# A nanobody interface with a Natrinema output domain protein

The target was the halobacterial output domain-containing protein from Natrinema, possibly a single domain of it.

Target sequence: MTRHDGTSTANSPGDGSDSEPYTARYDWDGTDLPSSSIVRTVAAVTGMEPADMRPLYDVVDAEAVDRLFTRTRGRARPERLSFRFEDCDVTVHGDGRVVVAV

Starting nanobody (VHH), numbered sequentially: EVQLVESGGGVVQPGRSLRLSCAASGFDVSYHILHWVRQAPGKGLEWIGNIEVDGTTNYNPSLKSLVTISRDDSTNTLYLQMNSLRAEDTAIYYCAREKFSGGRRFGPGYWGKGTLVTVSS

Here is the predicted structure of the unmutated complex.
Amino acid sequence: MTRHDGTSTANSPGDGSDSEPYTARYDWDGTDLPSSSIVRTVAAVTGMEPADMRPLYDVVDAEAVDRLFTRTRGRARPERLSFRFEDCDVTVHGDGRVVVAV
Amino acid sequence: EVQLVESGGGVVQPGRSLRLSCAASGFDVSYHILHWVRQAPGKGLEWIGNIEVDGTTNYNPSLKSLVTISRDDSTNTLYLQMNSLRAEDTAIYYCAREKFSGGRRFGPGYWGKGTLVTVSS
């Protein structure tokens, strides 16, 4: 068996075992907003287009989440925030990660 | 309807560079993981690389120095830049969208028809 170092998640076809979380990485100090990043990441994991998804504001206050991570004004950014959306467990991390598990 | 259409293939001389395009329709490239894969005559499929939703690119280590993947969200197009082409790079080149099922990644699952690149002197 070959060793497992450095392998891209993109090349794990075909065994049908338990799902593992998908992690995307964003920059809250740049132009990325948590609200759009959540939608983007969940869309990828579910195979849905955003127009076919429930509005994010049905489950969280998207503007408040954006403010909490991007407009801190000297306040410490939260380490993480978790909720369910589109039958996924979503975790937004202060370091820029959005983690989506089914 | 999900469609992927590759273009830019053709006959090129060894040592030259070539950029392939993959025009997507029926979905927005910025919301999906996208791959390039090739198949040389009489050979199996060879994964070239992908671009993740966050823009991170990953490459087959054997091709890493020769290829670059990029995405233009405004034109809904994926690109493959290939440099220093060799006869062994002759292949049909496909773009593909990642398939998720039950939260699990299955790799390339929705494919274009491919574009032929022939490297010949």

All structures and effects on binding described here were computed, and none was measured in an experiment.

## The CDR loops and the region around the target strand

The first step was Gly102→Ala in the binder's CDR3, where the glycine only grazed target Ser19 and Val102. Predicted binding was essentially unchanged, and the starting design remained the current lead. The pose shifted, but alanine brushed the same residues, suggesting that its added methyl group found little to engage.

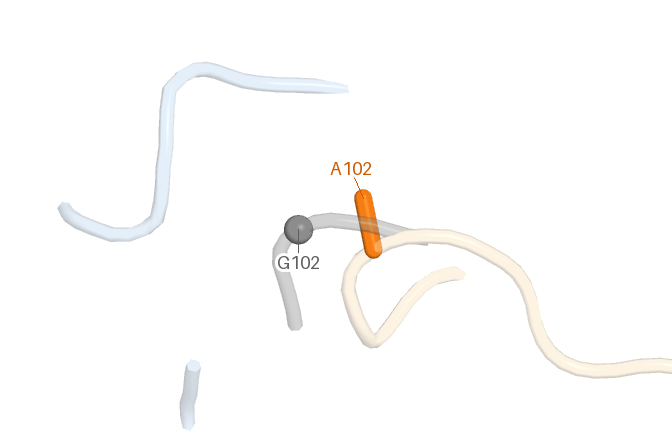
Gly102→Ala, with the old side chain in gray and the new one in orange; target residues, blue in the close-ups, are too distant to appear here. The close-ups each come from a single predicted structure, whose polar contacts are dashed; the text follows the consensus of the predictions, so the two can differ.

The next step combined Ile33→Val in CDR1 with Phe106→Leu in CDR3. Ile33 had rested against target Tyr22, and Phe106 against target Gly16. The pair ranked higher, and both replacements were carried into the current lead. In a shifted pose, Val33 still met target Tyr22, while Leu106 had no lasting contact. The smaller hydrophobic side chains may have let the loops settle more comfortably, but the gain could not be assigned to either one.

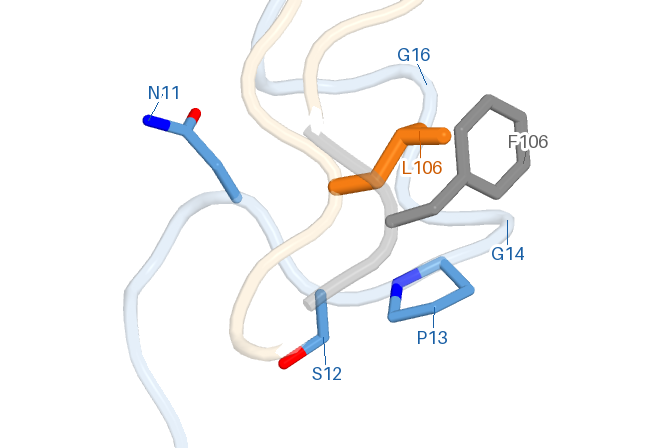
Phe106→Leu, with target Asn11, Ser12, Pro13, Gly14 and Gly16.

Arg105→Gly removed a CDR3 side chain that lay against target Tyr22. This was predicted to weaken binding greatly and was not kept. The variant could not be placed reliably on the target. Arginine can lay its long chain and flat guanidinium group along an aromatic ring, so glycine probably gave up that contact, and it may also have loosened the loop.

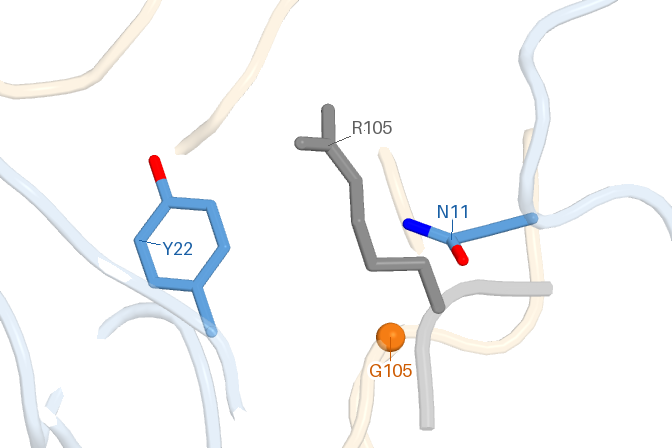
Arg105→Gly, laid onto the earlier design's pose, with target Asn11 and Tyr22.

Arg105→Leu put a branched hydrocarbon at the same contact with target Tyr22. It ranked far lower than the current lead, and no dependable binding arrangement emerged. Hydrophobic bulk alone was apparently no substitute for the reach, flat end or positive charge of arginine.

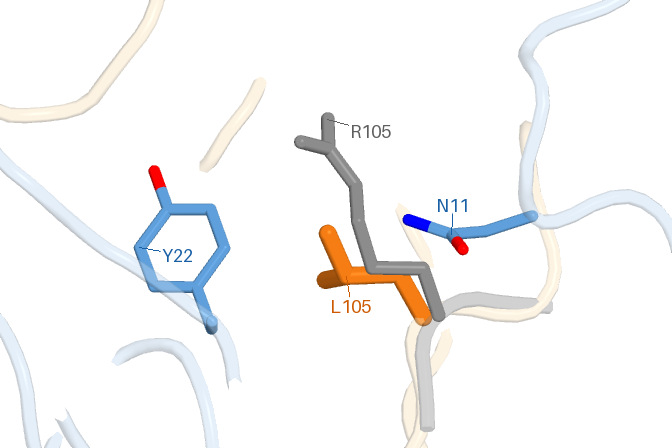
Arg105→Leu, overlaid on the earlier design's pose, beside target Asn11 and Tyr22.

In CDR2, Asp54→Asn changed a residue that touched target Ala24, Arg25 and Tyr26 and formed a hydrogen bond with the Arg25 backbone. The replacement was predicted to weaken binding, so aspartate stayed. Asn54 kept the hydrogen bond and the contact with target Tyr26, but in the shifted pose it no longer nestled against Ala24 and Arg25. Since the two side chains are similar in shape, the negative charge may have been useful beside the target's positive Arg25.

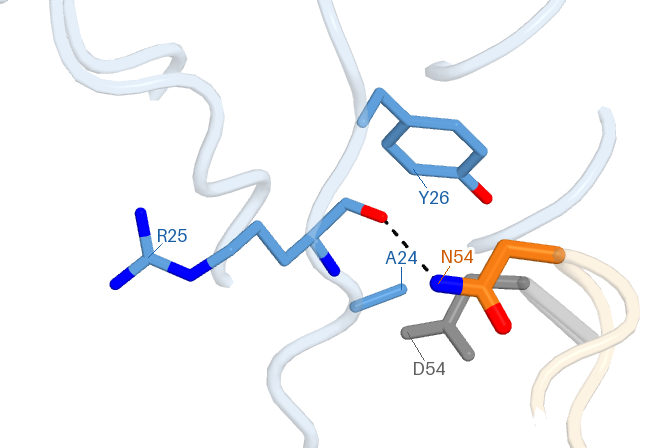
Asp54→Asn, with target Ala24, Arg25 and Tyr26.

Phe100→His altered the CDR3 ring that bridged Tyr22 on the target strand and Ala44 and Val45 on the target helix. The variant ranked far below the current lead. Its position on the target was uncertain, leaving no new contacts to read. Histidine is smaller and more polar than phenylalanine, and it likely made a poor match for this largely nonpolar patch.

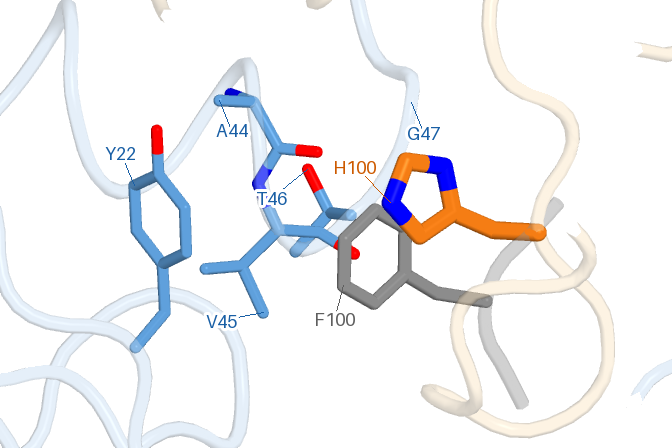
Phe100→His, with target Tyr22, Ala44, Val45, Thr46 and Gly47.

## CDR1 across the target helix and Tyr22

One step paired Ser30→Gln in CDR1 with Leu106→Thr in CDR3. The backbone of Ser30 had formed a hydrogen bond to target Arg40, whereas Leu106 had no regular partner. The ranking was about level, and neither replacement was adopted. Although the pose moved, Gln30 kept the backbone bond, and Thr106 just skimmed target Gly14. Such tolerance seemed reasonable for one residue that bonded through its main chain and another at the fringe of the interface.

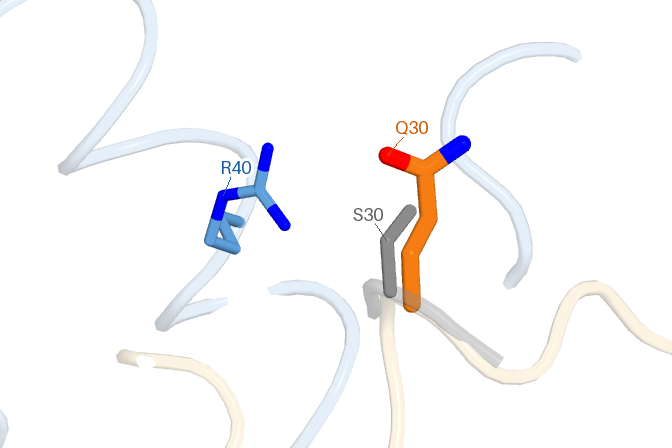
Ser30→Gln, with target Arg40.

Tyr31→Leu in CDR1 came together with Pro108→Ser in CDR3. Tyr31 had sat against target Arg40, Ala43 and Pro50 and shared a backbone-to-backbone hydrogen bond with Ala44, while Pro108 made no persistent target contact. Together the replacements were predicted to weaken binding sharply, and both were dropped. No trustworthy model of the complex resulted. Losing the broad ring was a plausible cause, but removing a proline could also have relaxed CDR3, and the two effects were not separated.

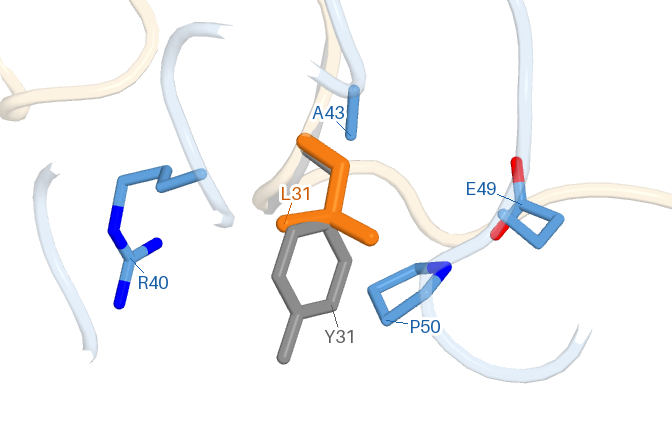
Tyr31→Leu, laid onto the earlier design's pose, with target Arg40, Ala43, Glu49 and Pro50.

Val33→Ala further shortened the CDR1 side chain touching target Tyr22. It ranked much lower, so valine was retained. The variant had no well-defined placement. Isoleucine and valine had both reached the target ring, which suggested that alanine was too small to fill the space beside it.

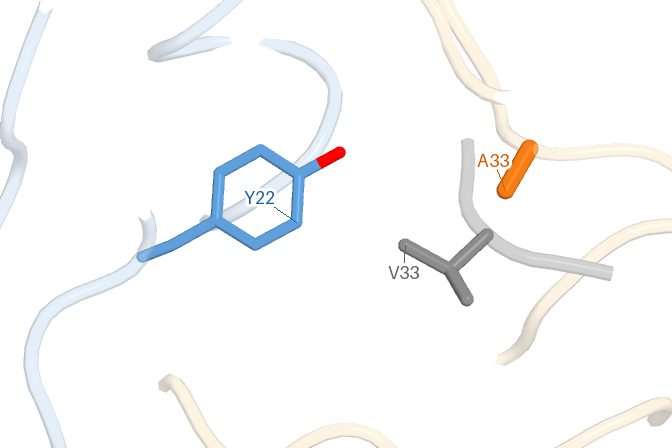
Val33→Ala, with target Tyr22.

Tyr31→Arg, made alone, replaced the ring that met target Arg40, Ala43 and Pro50. Predicted binding was far weaker than for the current lead, and the modelled complex was too uncertain to interpret. Like leucine, arginine lacked the aromatic ring that seemed to suit this surface. It may also have been repelled by the positive charge of target Arg40.

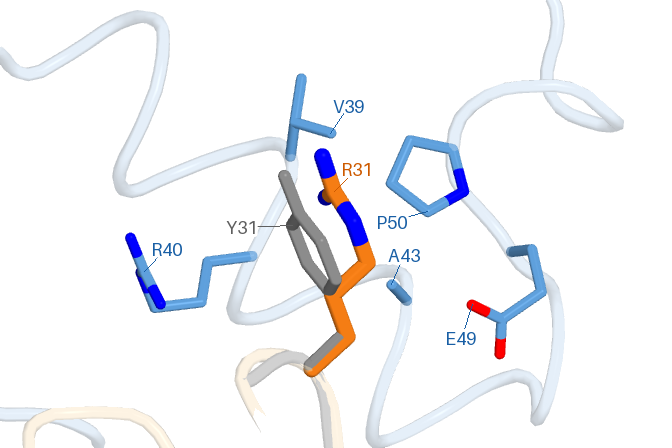
Tyr31→Arg, overlaid on the earlier design's pose, with target Val39, Arg40, Ala43, Glu49 and Pro50.

## Charged side chains of CDR3 and CDR2

Arg105→Ser placed a small polar residue where the binder's arginine leaned on target Tyr22. This step ranked far lower and was set aside, with no convincing fit to the target. Glycine, leucine and serine had now all fared poorly here, pointing to a need for something arginine supplied, perhaps its combination of length, charge and a planar end.

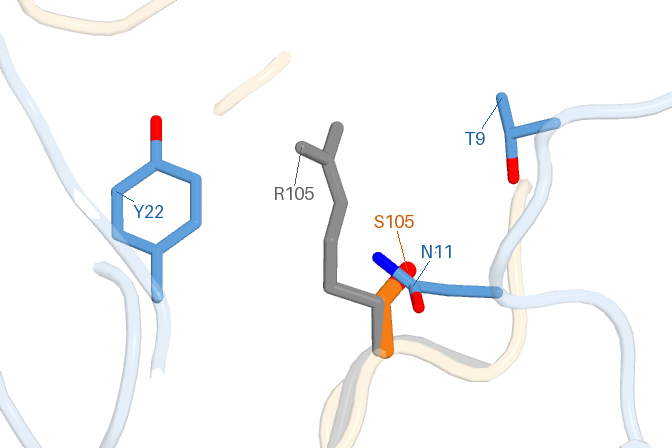
Arg105→Ser, laid onto the earlier design's pose, with target Thr9, Asn11 and Tyr22.

Glu98→Thr changed a CDR3 residue that had no consistent contact with the target. It was predicted to weaken binding severely, and glutamate stayed. The variant's orientation could not be established, and target contacts did not explain the loss. One possibility was that Glu98 helped hold CDR3 in shape from within the binder.

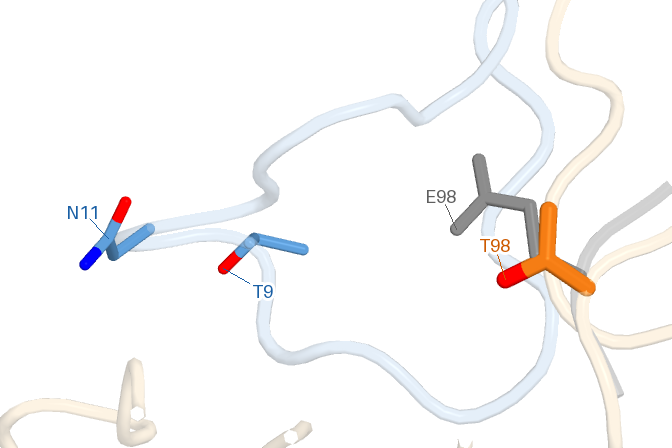
Glu98→Thr, with target Thr9 and Asn11.

Glu52→Asp shortened the CDR2 side chain that formed a hydrogen bond to target Tyr22, while preserving its charge. The result ranked far beneath the current lead and gave no reliable pose. Hydrogen bonds depend closely on distance and angle, so a carboxylate held one methylene group shorter probably could not reach its partner.

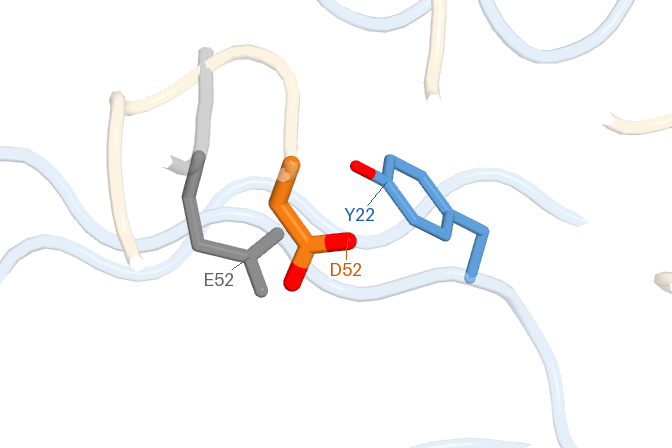
Glu52→Asp, with target Tyr22.

## CDR1 and the target loop from Gly47 to Glu49

His32→Arg in CDR1 was tried alongside Arg105→Leu in CDR3. His32 had lain against target Gly47 and formed a hydrogen bond to Glu49, and Arg105 had contacted target Tyr22. A large weakening of binding was predicted, and neither replacement was kept. The complex could not be modelled with confidence. Because Arg105→Leu had already caused a large drop alone, this step said little about arginine at binder position 32.

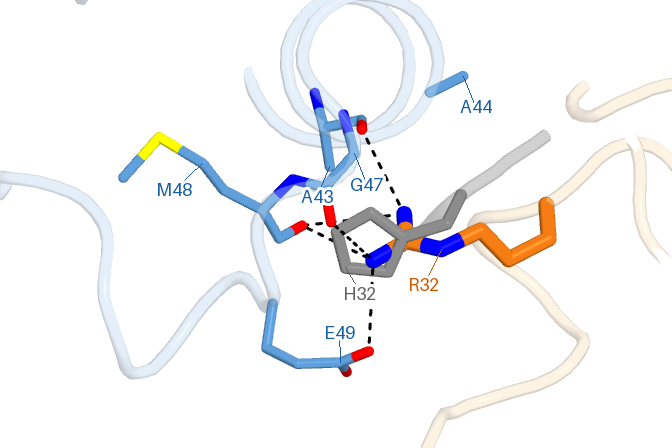
His32→Arg, with target Ala43, Ala44, Gly47, Met48 and Glu49.

His32→Ile changed only the binder residue that met target Gly47 and Glu49. It ranked far lower, leaving histidine in the current lead. Where the variant would sit remained unclear. An isoleucine side chain cannot form the hydrogen bond to target Glu49, and its branched shape may have fitted against Gly47 less well than a flat ring.

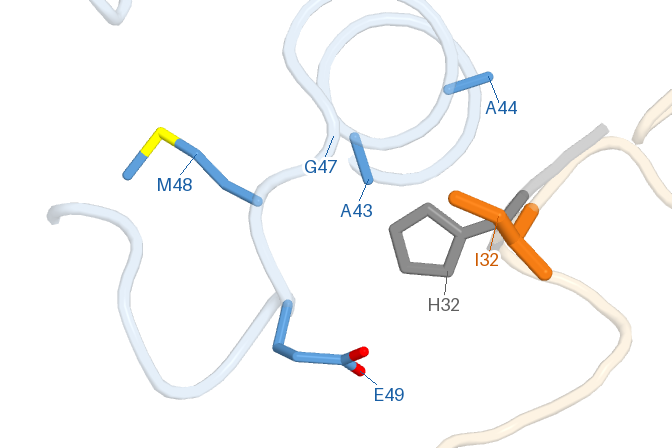
His32→Ile, with target Ala43, Ala44, Gly47, Met48 and Glu49.

Phe27→Trp enlarged a CDR1 aromatic residue that made only glancing contact with target Glu49. The replacement was predicted to strengthen binding greatly, and this variant became the current lead. With a shift in pose, Trp27 lay firmly against target Glu49. The larger indole ring likely covered a gap that phenylalanine had left open.

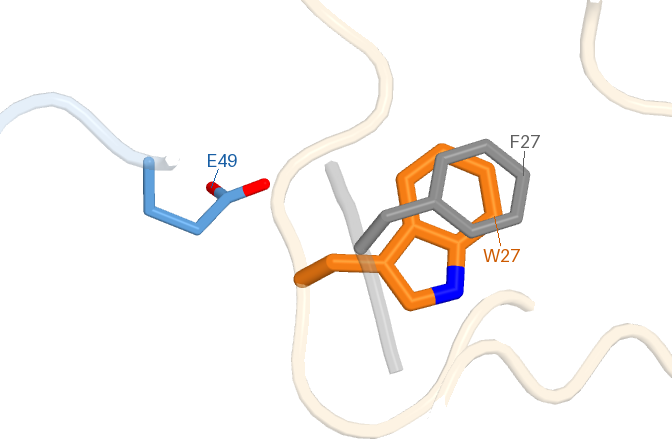
Phe27→Trp, with target Glu49.

Asp28→Asn removed the charge from the neighbouring binder residue, whose backbone formed a hydrogen bond to target Glu49. It ranked higher and joined Trp27 in the current lead. The pose adjusted and the backbone bond persisted. A neutral amide probably eased repulsion from the negative target Glu49 while keeping nearly the same shape.

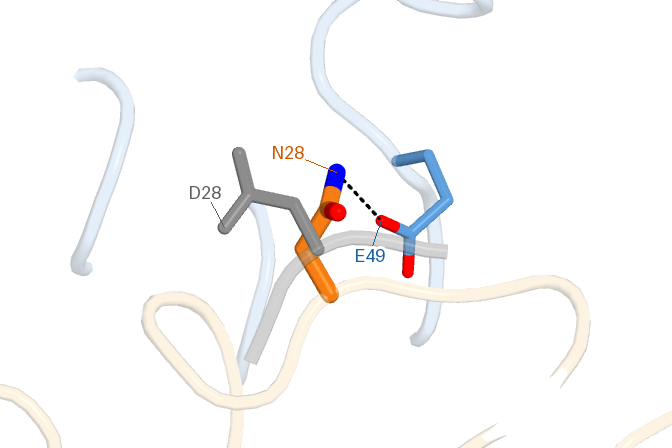
Asp28→Asn, with target Glu49.

Trp27→Arg exchanged the ring resting on target Glu49 for a flexible, positive side chain. The variant ranked far lower, and tryptophan was kept. Arg27 still contacted target Glu49 and added a hydrogen bond to the Gly47 backbone. As the pose shifted, binder Val53 gained a backbone hydrogen bond to target Tyr22, and binder Arg104 met target Asp18. However, the backbone bonds from binder Asn28, Ser30 and Tyr31 to target Glu49, Arg40 and Ala44, respectively, were lost. The new contacts apparently could not make up for unseating CDR1, which had held with either aromatic residue at position 27.

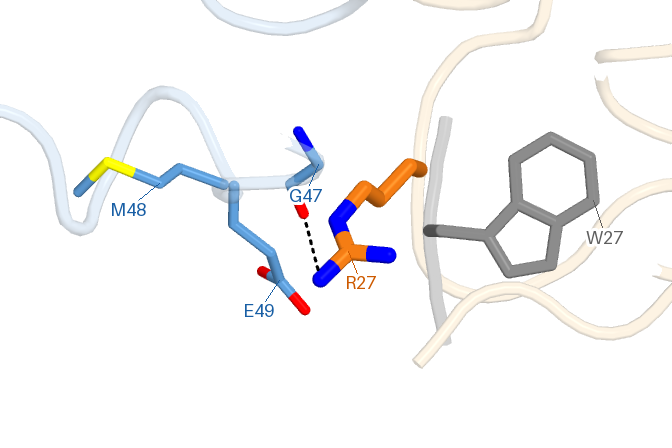
Trp27→Arg, with target Gly47, Met48 and Glu49.

## The interface as a whole

The best design overall carried Phe27→Trp, Asp28→Asn, Ile33→Val and Phe106→Leu. It ranked far higher than the start, and its interface was predicted with confidence.

Final sequence: EVQLVESGGGVVQPGRSLRLSCAASGWNVSYHVLHWVRQAPGKGLEWIGNIEVDGTTNYNPSLKSLVTISRDDSTNTLYLQMNSLRAEDTAIYYCAREKFSGGRRLGPGYWGKGTLVTVSS

In this model, binder Val53 lay against target Tyr22 and Arg40, and binder Arg97 formed a hydrogen bond to the backbone of target Gly47. Framework Arg71 remained near the like charge of target Arg40. None of these binder positions was varied, so their importance was unknown.

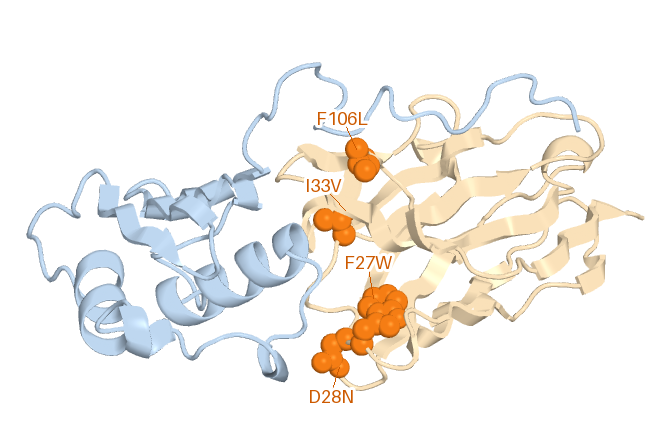
The whole final complex, with the target in pale blue, the binder in pale orange and side chains that differ from the start as orange spheres.

The predictions favored a binder that surrounded target Tyr22 with a nonpolar aromatic ring at position 100, arginine at 105, a branched hydrophobic residue at 33 and the full reach of glutamate at 52. Farther along the target strand, they preferred aspartate at binder position 54, beside target Arg25. Against the target helix and the loop bearing Glu49, they favored a CDR1 with tryptophan at 27, neutral asparagine at 28, tyrosine at 31 and a hydrogen-bonding histidine at 32, seated so that its backbone bonds stayed intact.

Binder positions 30, 102 and 106 tolerated the replacements tried. The predictions argued against trimming the side chains around target Tyr22, making binder position 100 more polar, neutralizing Asp54, or putting arginine in place of the rings at 27 and 31. They also favored keeping binder Glu98, even though it had no steady partner on the target.